The target is the siderophore-iron reductase FhuF from Pseudomonadales: MLSRVYTGPLEGIAPVRVPVPTDCETLCASDLLDPQTLTSLLNRFGGSYPGGDRRAVASLWSKWHLSNVLAHGLAANLLLERELPLALEETRIELSPEGYTVGLCLQNEGILLTSGNAQQRFERIIDRHLEPLIRALSDWSGAAPRVFWSNAGNYFEYFAQALQTHPLALAHTNAPALEILETRVLANGKRNPLYKPVRYQPMANGAQRVRQLCCLRYLLPTVQYCENCPLTCLKSNKKPASH

The starting nanobody, numbered sequentially along its chain, is: QVQLVESGGGLVQAGGSLRLSCAASGRTSSIYASGWFRQAQGKEREFVATINELLEISYYTNSVKGRFTISRDDATNTVYLQMNSLKPEDTAIYYCAADVKFYLKPVTGPEEFDYWGQGTQVTVSS

Computed backbone of the complex, before any changes:
Amino acid sequence: MLSRVYTGPLEGIAPVRVPVPTDCETLCASDLLDPQTLTSLLNRFGGSYPGGDRRAVASLWSKWHLSNVLAHGLAANLLLERELPLALEETRIELSPEGYTVGLCLQNEGILLTSGNAQQRFERIIDRHLEPLIRALSDWSGAAPRVFWSNAGNYFEYFAQALQTHPLALAHTNAPALEILETRVLANGKRNPLYKPVRYQPMANGAQRVRQLCCLRYLLPTVQYCENCPLTCLKSNKKPASH
Amino acid sequence: QVQLVESGGGLVQAGGSLRLSCAASGRTSSIYASGWFRQAQGKEREFVATINELLEISYYTNSVKGRFTISRDDATNTVYLQMNSLKPEDTAIYYCAADVKFYLKPVTGPEEFDYWGQGTQVTVSS
């Protein structure tokens, strides 16, 4: 059922695993809200970047994790009309030896989405996975929550666009995701943290996709700017240290 | 559908630097992973560096960490390998590779890449 989404551009993505495997290290994602567990994991991951800024370590870790959650969550949601069990307490993550997310392990293959607006469609991912995790990462690192929301928005937009080219996609398959990205104020009156995470700038041979906010990876030893970093993607007078 | 052409190889003294380039043409908007592999005489092709376009994360084999840097210029569809502090053991044919699949993990196996360049020789003399 879910195997149908791991074709074409998604062929390189390891499918979610059901049931939880016994041949690799896993962690319940809600345990990341425990400060001792999060510290142990992020110190382990940061071991690959000695002397690295805690804000950048957390941001880079979140790129592995959020891309995984959003790849699987959006694929099922948009291509199959299925809501995966992606609340933090419903999700186990498969860990690399270095402590970053390499896969997801779920209790089941989710349920069919019922009729609902775009916000309701992604509520489990956004409100019950991303928001509490981003708060924990921000508290641990001292980075503003918007750094992590920008990472999430980058992948949300990237997969929303990529999935429209999937063999299972129909006309307007990605429309609910695009609606989220274009909604400035949510139904509850709060500003949408996923609003317009990127822009597309004209270039000589097409358009360049540029993030609105830097991911901070340039603060790590021996790491250069992101490919779509706002600090470098134009003829830049901006300085790296502005974040 | 994707063609890759390497350049920038040559002979260099130990401790020197070289910059390899890999120009991509064809359906380049579908490239989601790029990398450099090398093959020394009598050895199997080995991973050197890869860049994941989706995650914007670079990954390096241990023997080149801190000395080599992979980068990409989207405007020219070119991937670079900056090689500093070169050692005689870096002598090999260097191959550019690309792939059109999304990856959420480091991609280090040559079997994962569908498109390859012709190779460029790098020779580091002592």

All structures and binding effects here are computed, and experiments might show otherwise.

## Trial 1: position 100

Changing Val100 to Pro in the binder's CDR3 leaves predicted binding about the same. Neither residue makes lasting contact with the target, and framework Arg72 leaves target Glu227 at no evident cost. The starting design remains the reference, the best design so far, on which the next change is made.

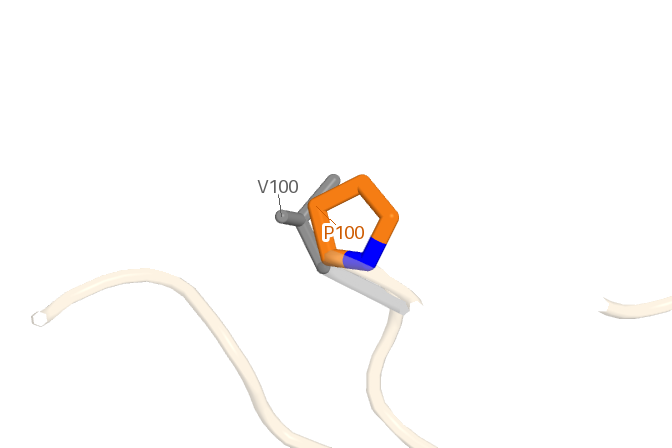
Val100 to Pro, with the old side chain gray and the new orange; target residues, blue in close-ups, are too distant to appear here. In every panel, a dashed line is a polar contact in that particular model; some don't hold up in repeat predictions, and the text doesn't count them.

## Trial 2: position 107

Val107 to Ala in CDR3 is expected to reduce affinity and is dropped. The variant cannot be placed confidently on the target. Val107 has no stable target contact, so direct interactions do not explain the loss.

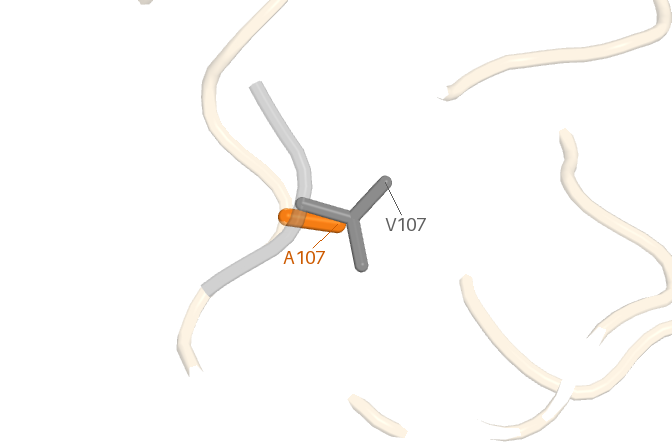
Val107 to Ala, with no target residue near enough to draw.

## Trial 3: position 59

With Tyr59 to Trp in CDR2, computed binding is essentially unchanged, and tyrosine stays. A glancing contact with target Glu98 gives way to packing against target Trp64, but the larger ring brings no apparent net gain.

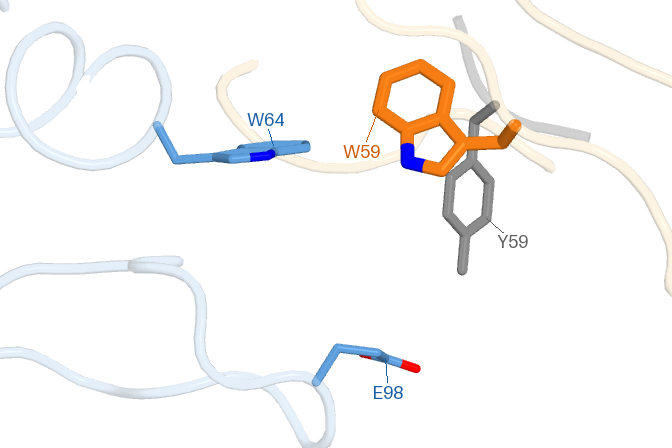
Tyr59 to Trp, beside target Trp64 and Glu98.

## Trial 4: positions 55 and 104

Leu55 to Val in CDR2 and Leu104 to Val in CDR3 together rank far worse and are discarded. In the reference, Leu55 lies against target Trp64 and Tyr155, and Leu104 against target Ile13, Ser67, Asn68 and Ala71. Shorter valines may fill these sites poorly, but the variant has no reliable pose, and neither change can be blamed alone.

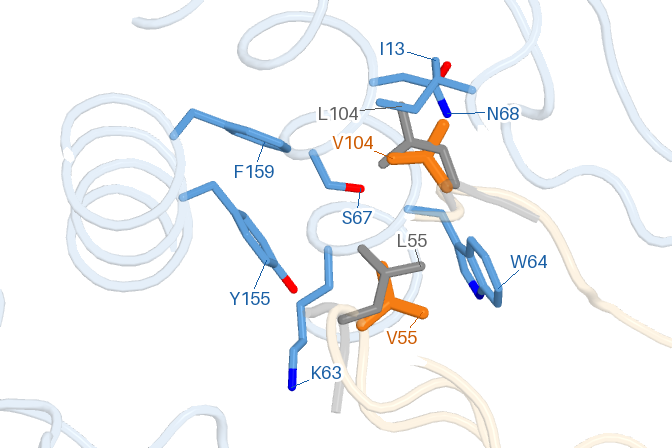
Leu55 to Val and Leu104 to Val, with target residues including Ile13, Trp64, Asn68 and Tyr155.

## Trial 5: positions 32 and 105

Computed binding goes down sharply with Tyr32 to Ser in CDR1 and Lys105 to Pro in CDR3, so the reference stands. Tyr32 rests on target Tyr158 and Lys105 grazes target Trp64, whereas the variant's placement is uncertain. Lost aromatic packing or a loop constrained by proline could contribute.

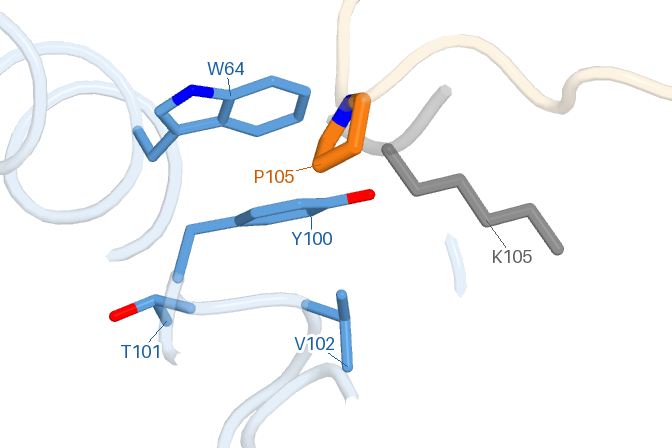
Lys105 to Pro, near target Trp64, Tyr100, Thr101 and Val102.

## Trial 6: position 32

Tyr32 to Lys is expected to enhance affinity and enters the reference. Lysine only brushes target Tyr158, against which tyrosine packs, so the contacts do not explain the gain. Aromatic packing at this position appears dispensable.

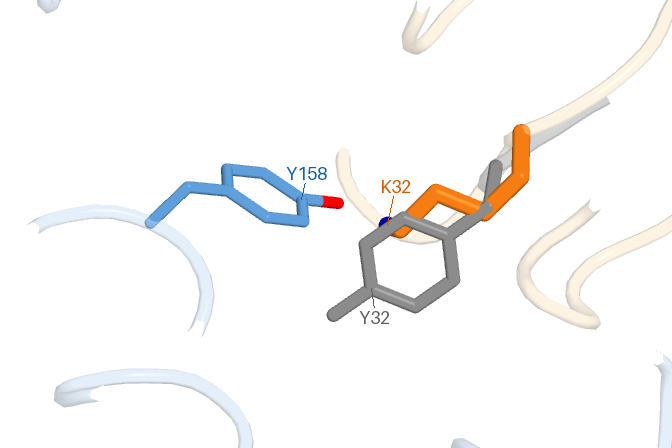
Tyr32 to Lys, beside target Tyr158.

## Trial 7: position 55

Leu55 to Ile ranks about level with the reference and is not adopted. The backbone hydrogen bond to target Lys63 and the contact with target Trp64 persist, while other packing shifts from target Tyr155 to Lys63. The exchange between these isomers seems an even trade.

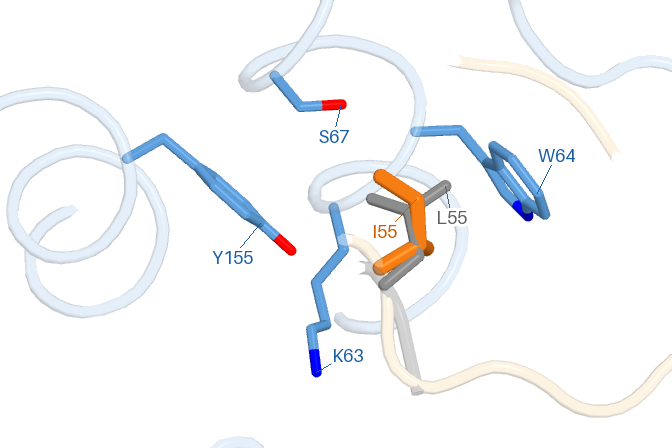
Leu55 to Ile, among target Lys63, Trp64, Ser67 and Tyr155.

## Trial 8: position 104

Leu104 to Gly is computed to be strongly unfavorable, and leucine is retained. The change removes the side chain that sits against target Ile13, Ser67 and Asn68, and no dependable pose emerges. Lost nonpolar burial and a more flexible loop are both plausible causes.

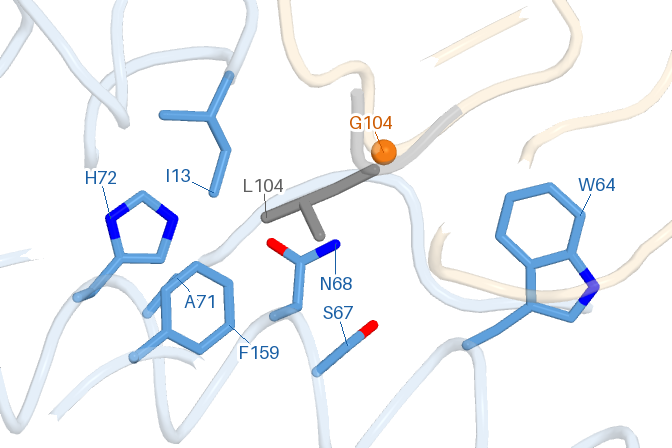
Leu104 to Gly, with target residues including Ile13, Ser67, Asn68 and Ala71.

## Trial 9: positions 102 and 105

The variant carrying Phe102 to Ile and Lys105 to Arg is predicted to bind better and becomes the reference. Ile102 keeps the hydrophobic contacts with target Ile13, Tyr158 and Phe159 but gives up Pro9, Leu10 and Ala162. Arg105 still skims target Trp64 and now also reaches target Val102. Either a better aliphatic fit or arginine's longer reach could account for the gain.

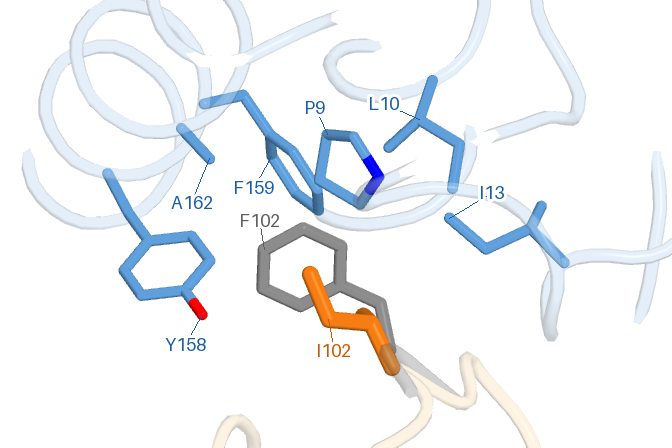
Phe102 to Ile, among target Pro9, Leu10, Ile13, Tyr158, Phe159 and Ala162.

## Trial 10: positions 101 and 104

Lys101 to Val with Leu104 to Val ranks worse and is set aside. Val101 still lies against target Glu11 and Gly12, and Val104 keeps leucine's partners while adding a backbone hydrogen bond to target Asn68. Elsewhere, binder Leu55 loses target Tyr155, but new hydrogen bonds form, so the contacts offer no clear explanation.

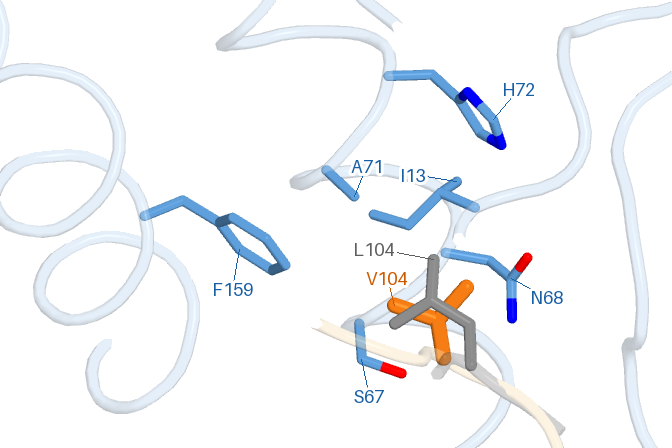
Leu104 to Val, with target residues including Ile13, Ser67 and Asn68.

## Trial 11: position 112

Glu112 to Asp in CDR3 is computed to be neutral, leaving the reference unchanged. The shorter side chain keeps its negative charge, and neither residue engages the target consistently.

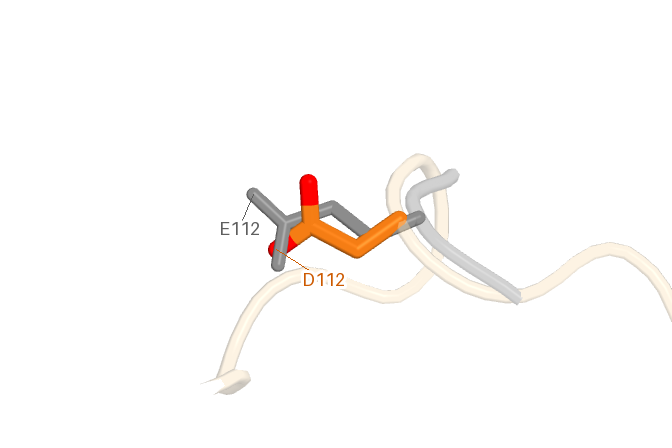
Glu112 to Asp, with no target residue within drawing distance.

## Trial 12: positions 55 and 57

With Leu55 to Ile and Ile57 to Ser, computed binding goes up greatly, and both changes are carried forward. Ile55 again trades target Tyr155 for packing against Lys63. Ser57 loses target Leu60, stays against Trp64 and forms a hydrogen bond to Tyr49. Nearby, binder Asn52 meets target Trp64, binder Leu54 gains a backbone hydrogen bond to target Tyr155, and binder Glu56 settles against target Arg217.

Since Ile55 alone is neutral in an earlier reference, the gain probably comes from serine or from the pairing. A small polar side chain may let CDR2 seat more closely.

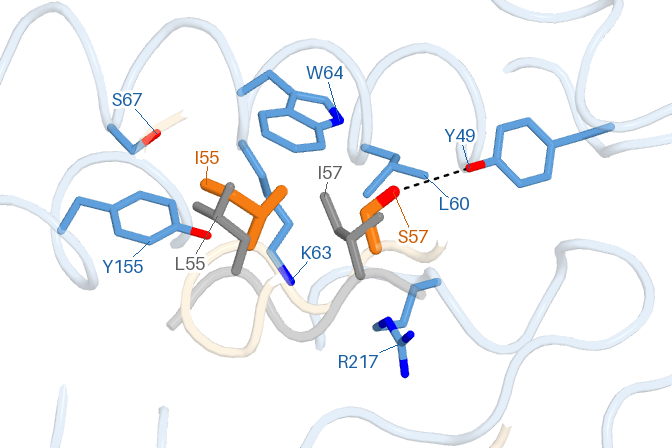
Leu55 to Ile and Ile57 to Ser, with target residues including Tyr49, Leu60, Lys63 and Trp64.

## Trial 13: positions 54 and 56

Leu54 to Gln and Glu56 to Asp are together expected to reduce affinity greatly, and neither is kept. Gln54 hydrogen-bonds to target Tyr158 but loses packing against Tyr155 and Phe159. Asp56 preserves the salt bridge to target Lys63, yet loses the hydrogen bond to the backbone of target Glu227 and lies near its negative charge. Poorer cover of the aromatic patch and charge repulsion may both contribute.

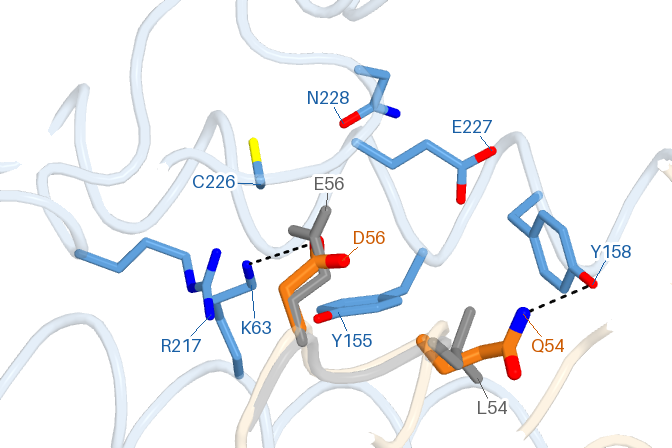
Leu54 to Gln and Glu56 to Asp, with target residues including Lys63, Tyr155, Tyr158 and Glu227.

## Trial 14: positions 55 and 57

The design with Ile55 to Leu and Ser57 to Val is predicted to bind worse, so the reference holds. Both residues still touch target Trp64, but Leu55 loses the contacts with target Lys63, and valine has no hydroxyl to bond with target Tyr49. These losses suggest a less well seated loop.

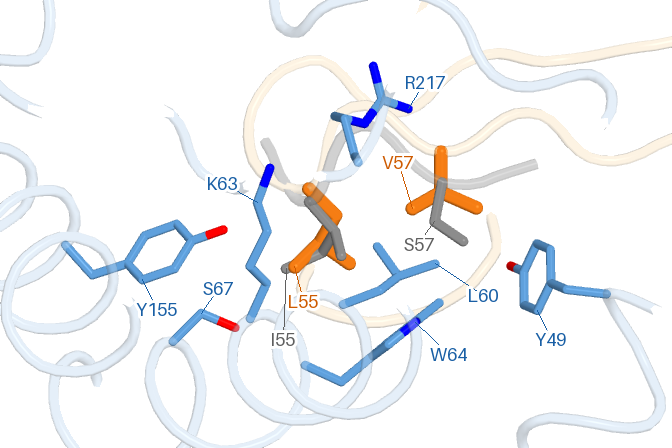
Ile55 to Leu and Ser57 to Val, with target residues including Tyr49, Lys63 and Trp64.

## Trial 15: positions 57 and 102

Ser57 to Asn combined with Ile102 to Phe ranks far worse and is rejected. Asn57 retains serine's contacts with target Tyr49 and Trp64, while Phe102 gains target Pro9 and Ala162 but loses Phe159. Added bulk at either site may impair the fit, although the contacts hardly explain so large a drop.

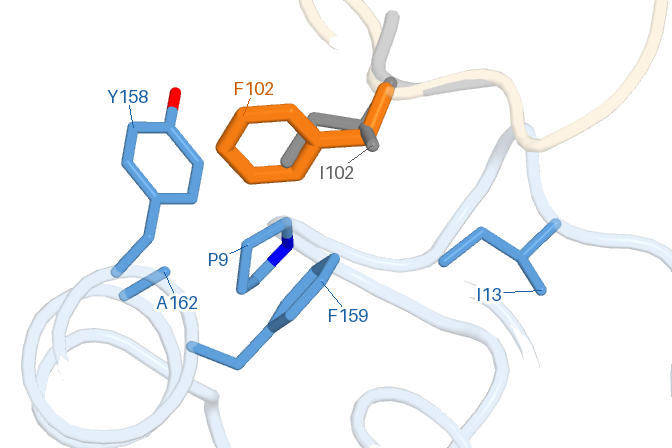
Ile102 to Phe, among target Pro9, Ile13, Tyr158, Phe159 and Ala162.

## Trial 16: position 55

Ile55 to Met sends computed binding steeply down, and isoleucine stays. Methionine keeps the contacts with target Lys63 and Trp64, but binder Asn52 parts from Trp64, and binder Glu56 loses its packing against target Arg217 and its hydrogen bond to target Glu227. The longer, unbranched side chain may displace its neighbors.

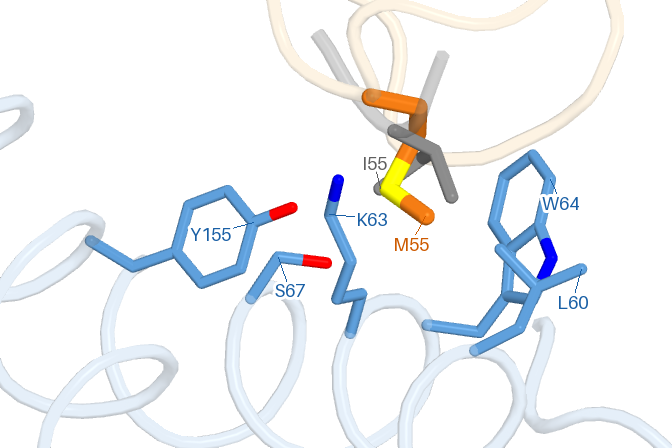
Ile55 to Met, among target Leu60, Lys63, Trp64, Ser67 and Tyr155.

## Trial 17: positions 102 and 103

Ile102 to Val with Tyr103 to Arg makes little difference to predicted affinity, and the reference is retained. The binder's Val102 keeps target Ile13 and Phe159 but loses Tyr158, while Arg103 contacts target Gly12 more fully than tyrosine does. These effects may be small or may cancel.

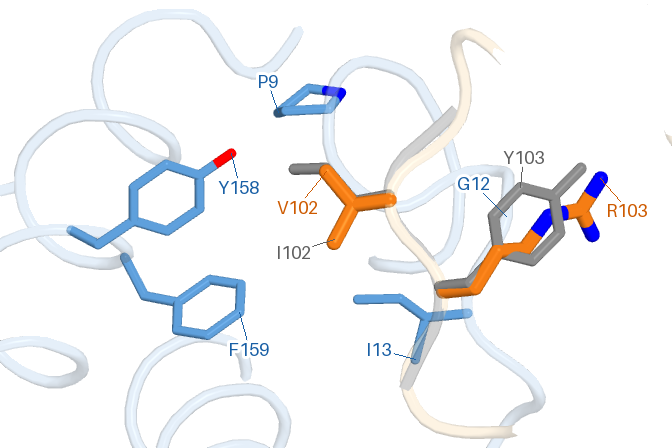
Ile102 to Val and Tyr103 to Arg, near target Pro9, Gly12, Ile13, Tyr158 and Phe159.

## The resulting design

The best design is that of trial 12, which is predicted to bind far better than the start and has a confidently modelled interface. It carries Tyr32 to Lys, Leu55 to Ile, Ile57 to Ser, Phe102 to Ile and Lys105 to Arg.

Its sequence is: QVQLVESGGGLVQAGGSLRLSCAASGRTSSIKASGWFRQAQGKEREFVATINELIESSYYTNSVKGRFTISRDDATNTVYLQMNSLKPEDTAIYYCAADVKIYLRPVTGPEEFDYWGQGTQVTVSS

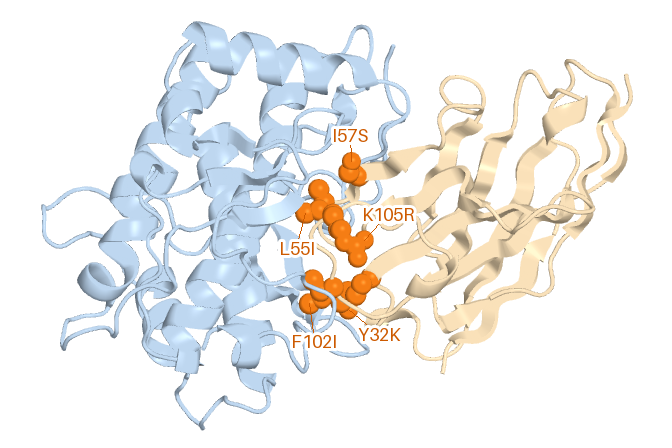
The final complex, with the target pale blue, the binder pale orange and the changed side chains as orange spheres.

The predictions favor an interface carried by binder positions 54 to 57 in CDR2 and 102 and 104 in CDR3. In CDR2, the preferred combination places hydrophobic Leu54 against target Tyr155, Tyr158 and Phe159, and branched Ile55 against target Lys63 and Trp64. Glu56 supplies the charge and reach to engage target Lys63 and the Glu227 backbone, while small, polar Ser57 bonds to target Tyr49. In CDR3, the predictions favor aliphatic Ile102 and Leu104 around target Ile13, accompanied by Arg105, and in CDR1 they favor lysine over tyrosine at 32.

The clearest changes to avoid are methionine at binder position 55, glycine at 104 and alanine at 107. Paired changes also argue, less directly, against a polar residue at 54, a shorter acid at 56, side chains larger than serine at 57, phenylalanine at 102, valine at 55 or 104, and proline at 105.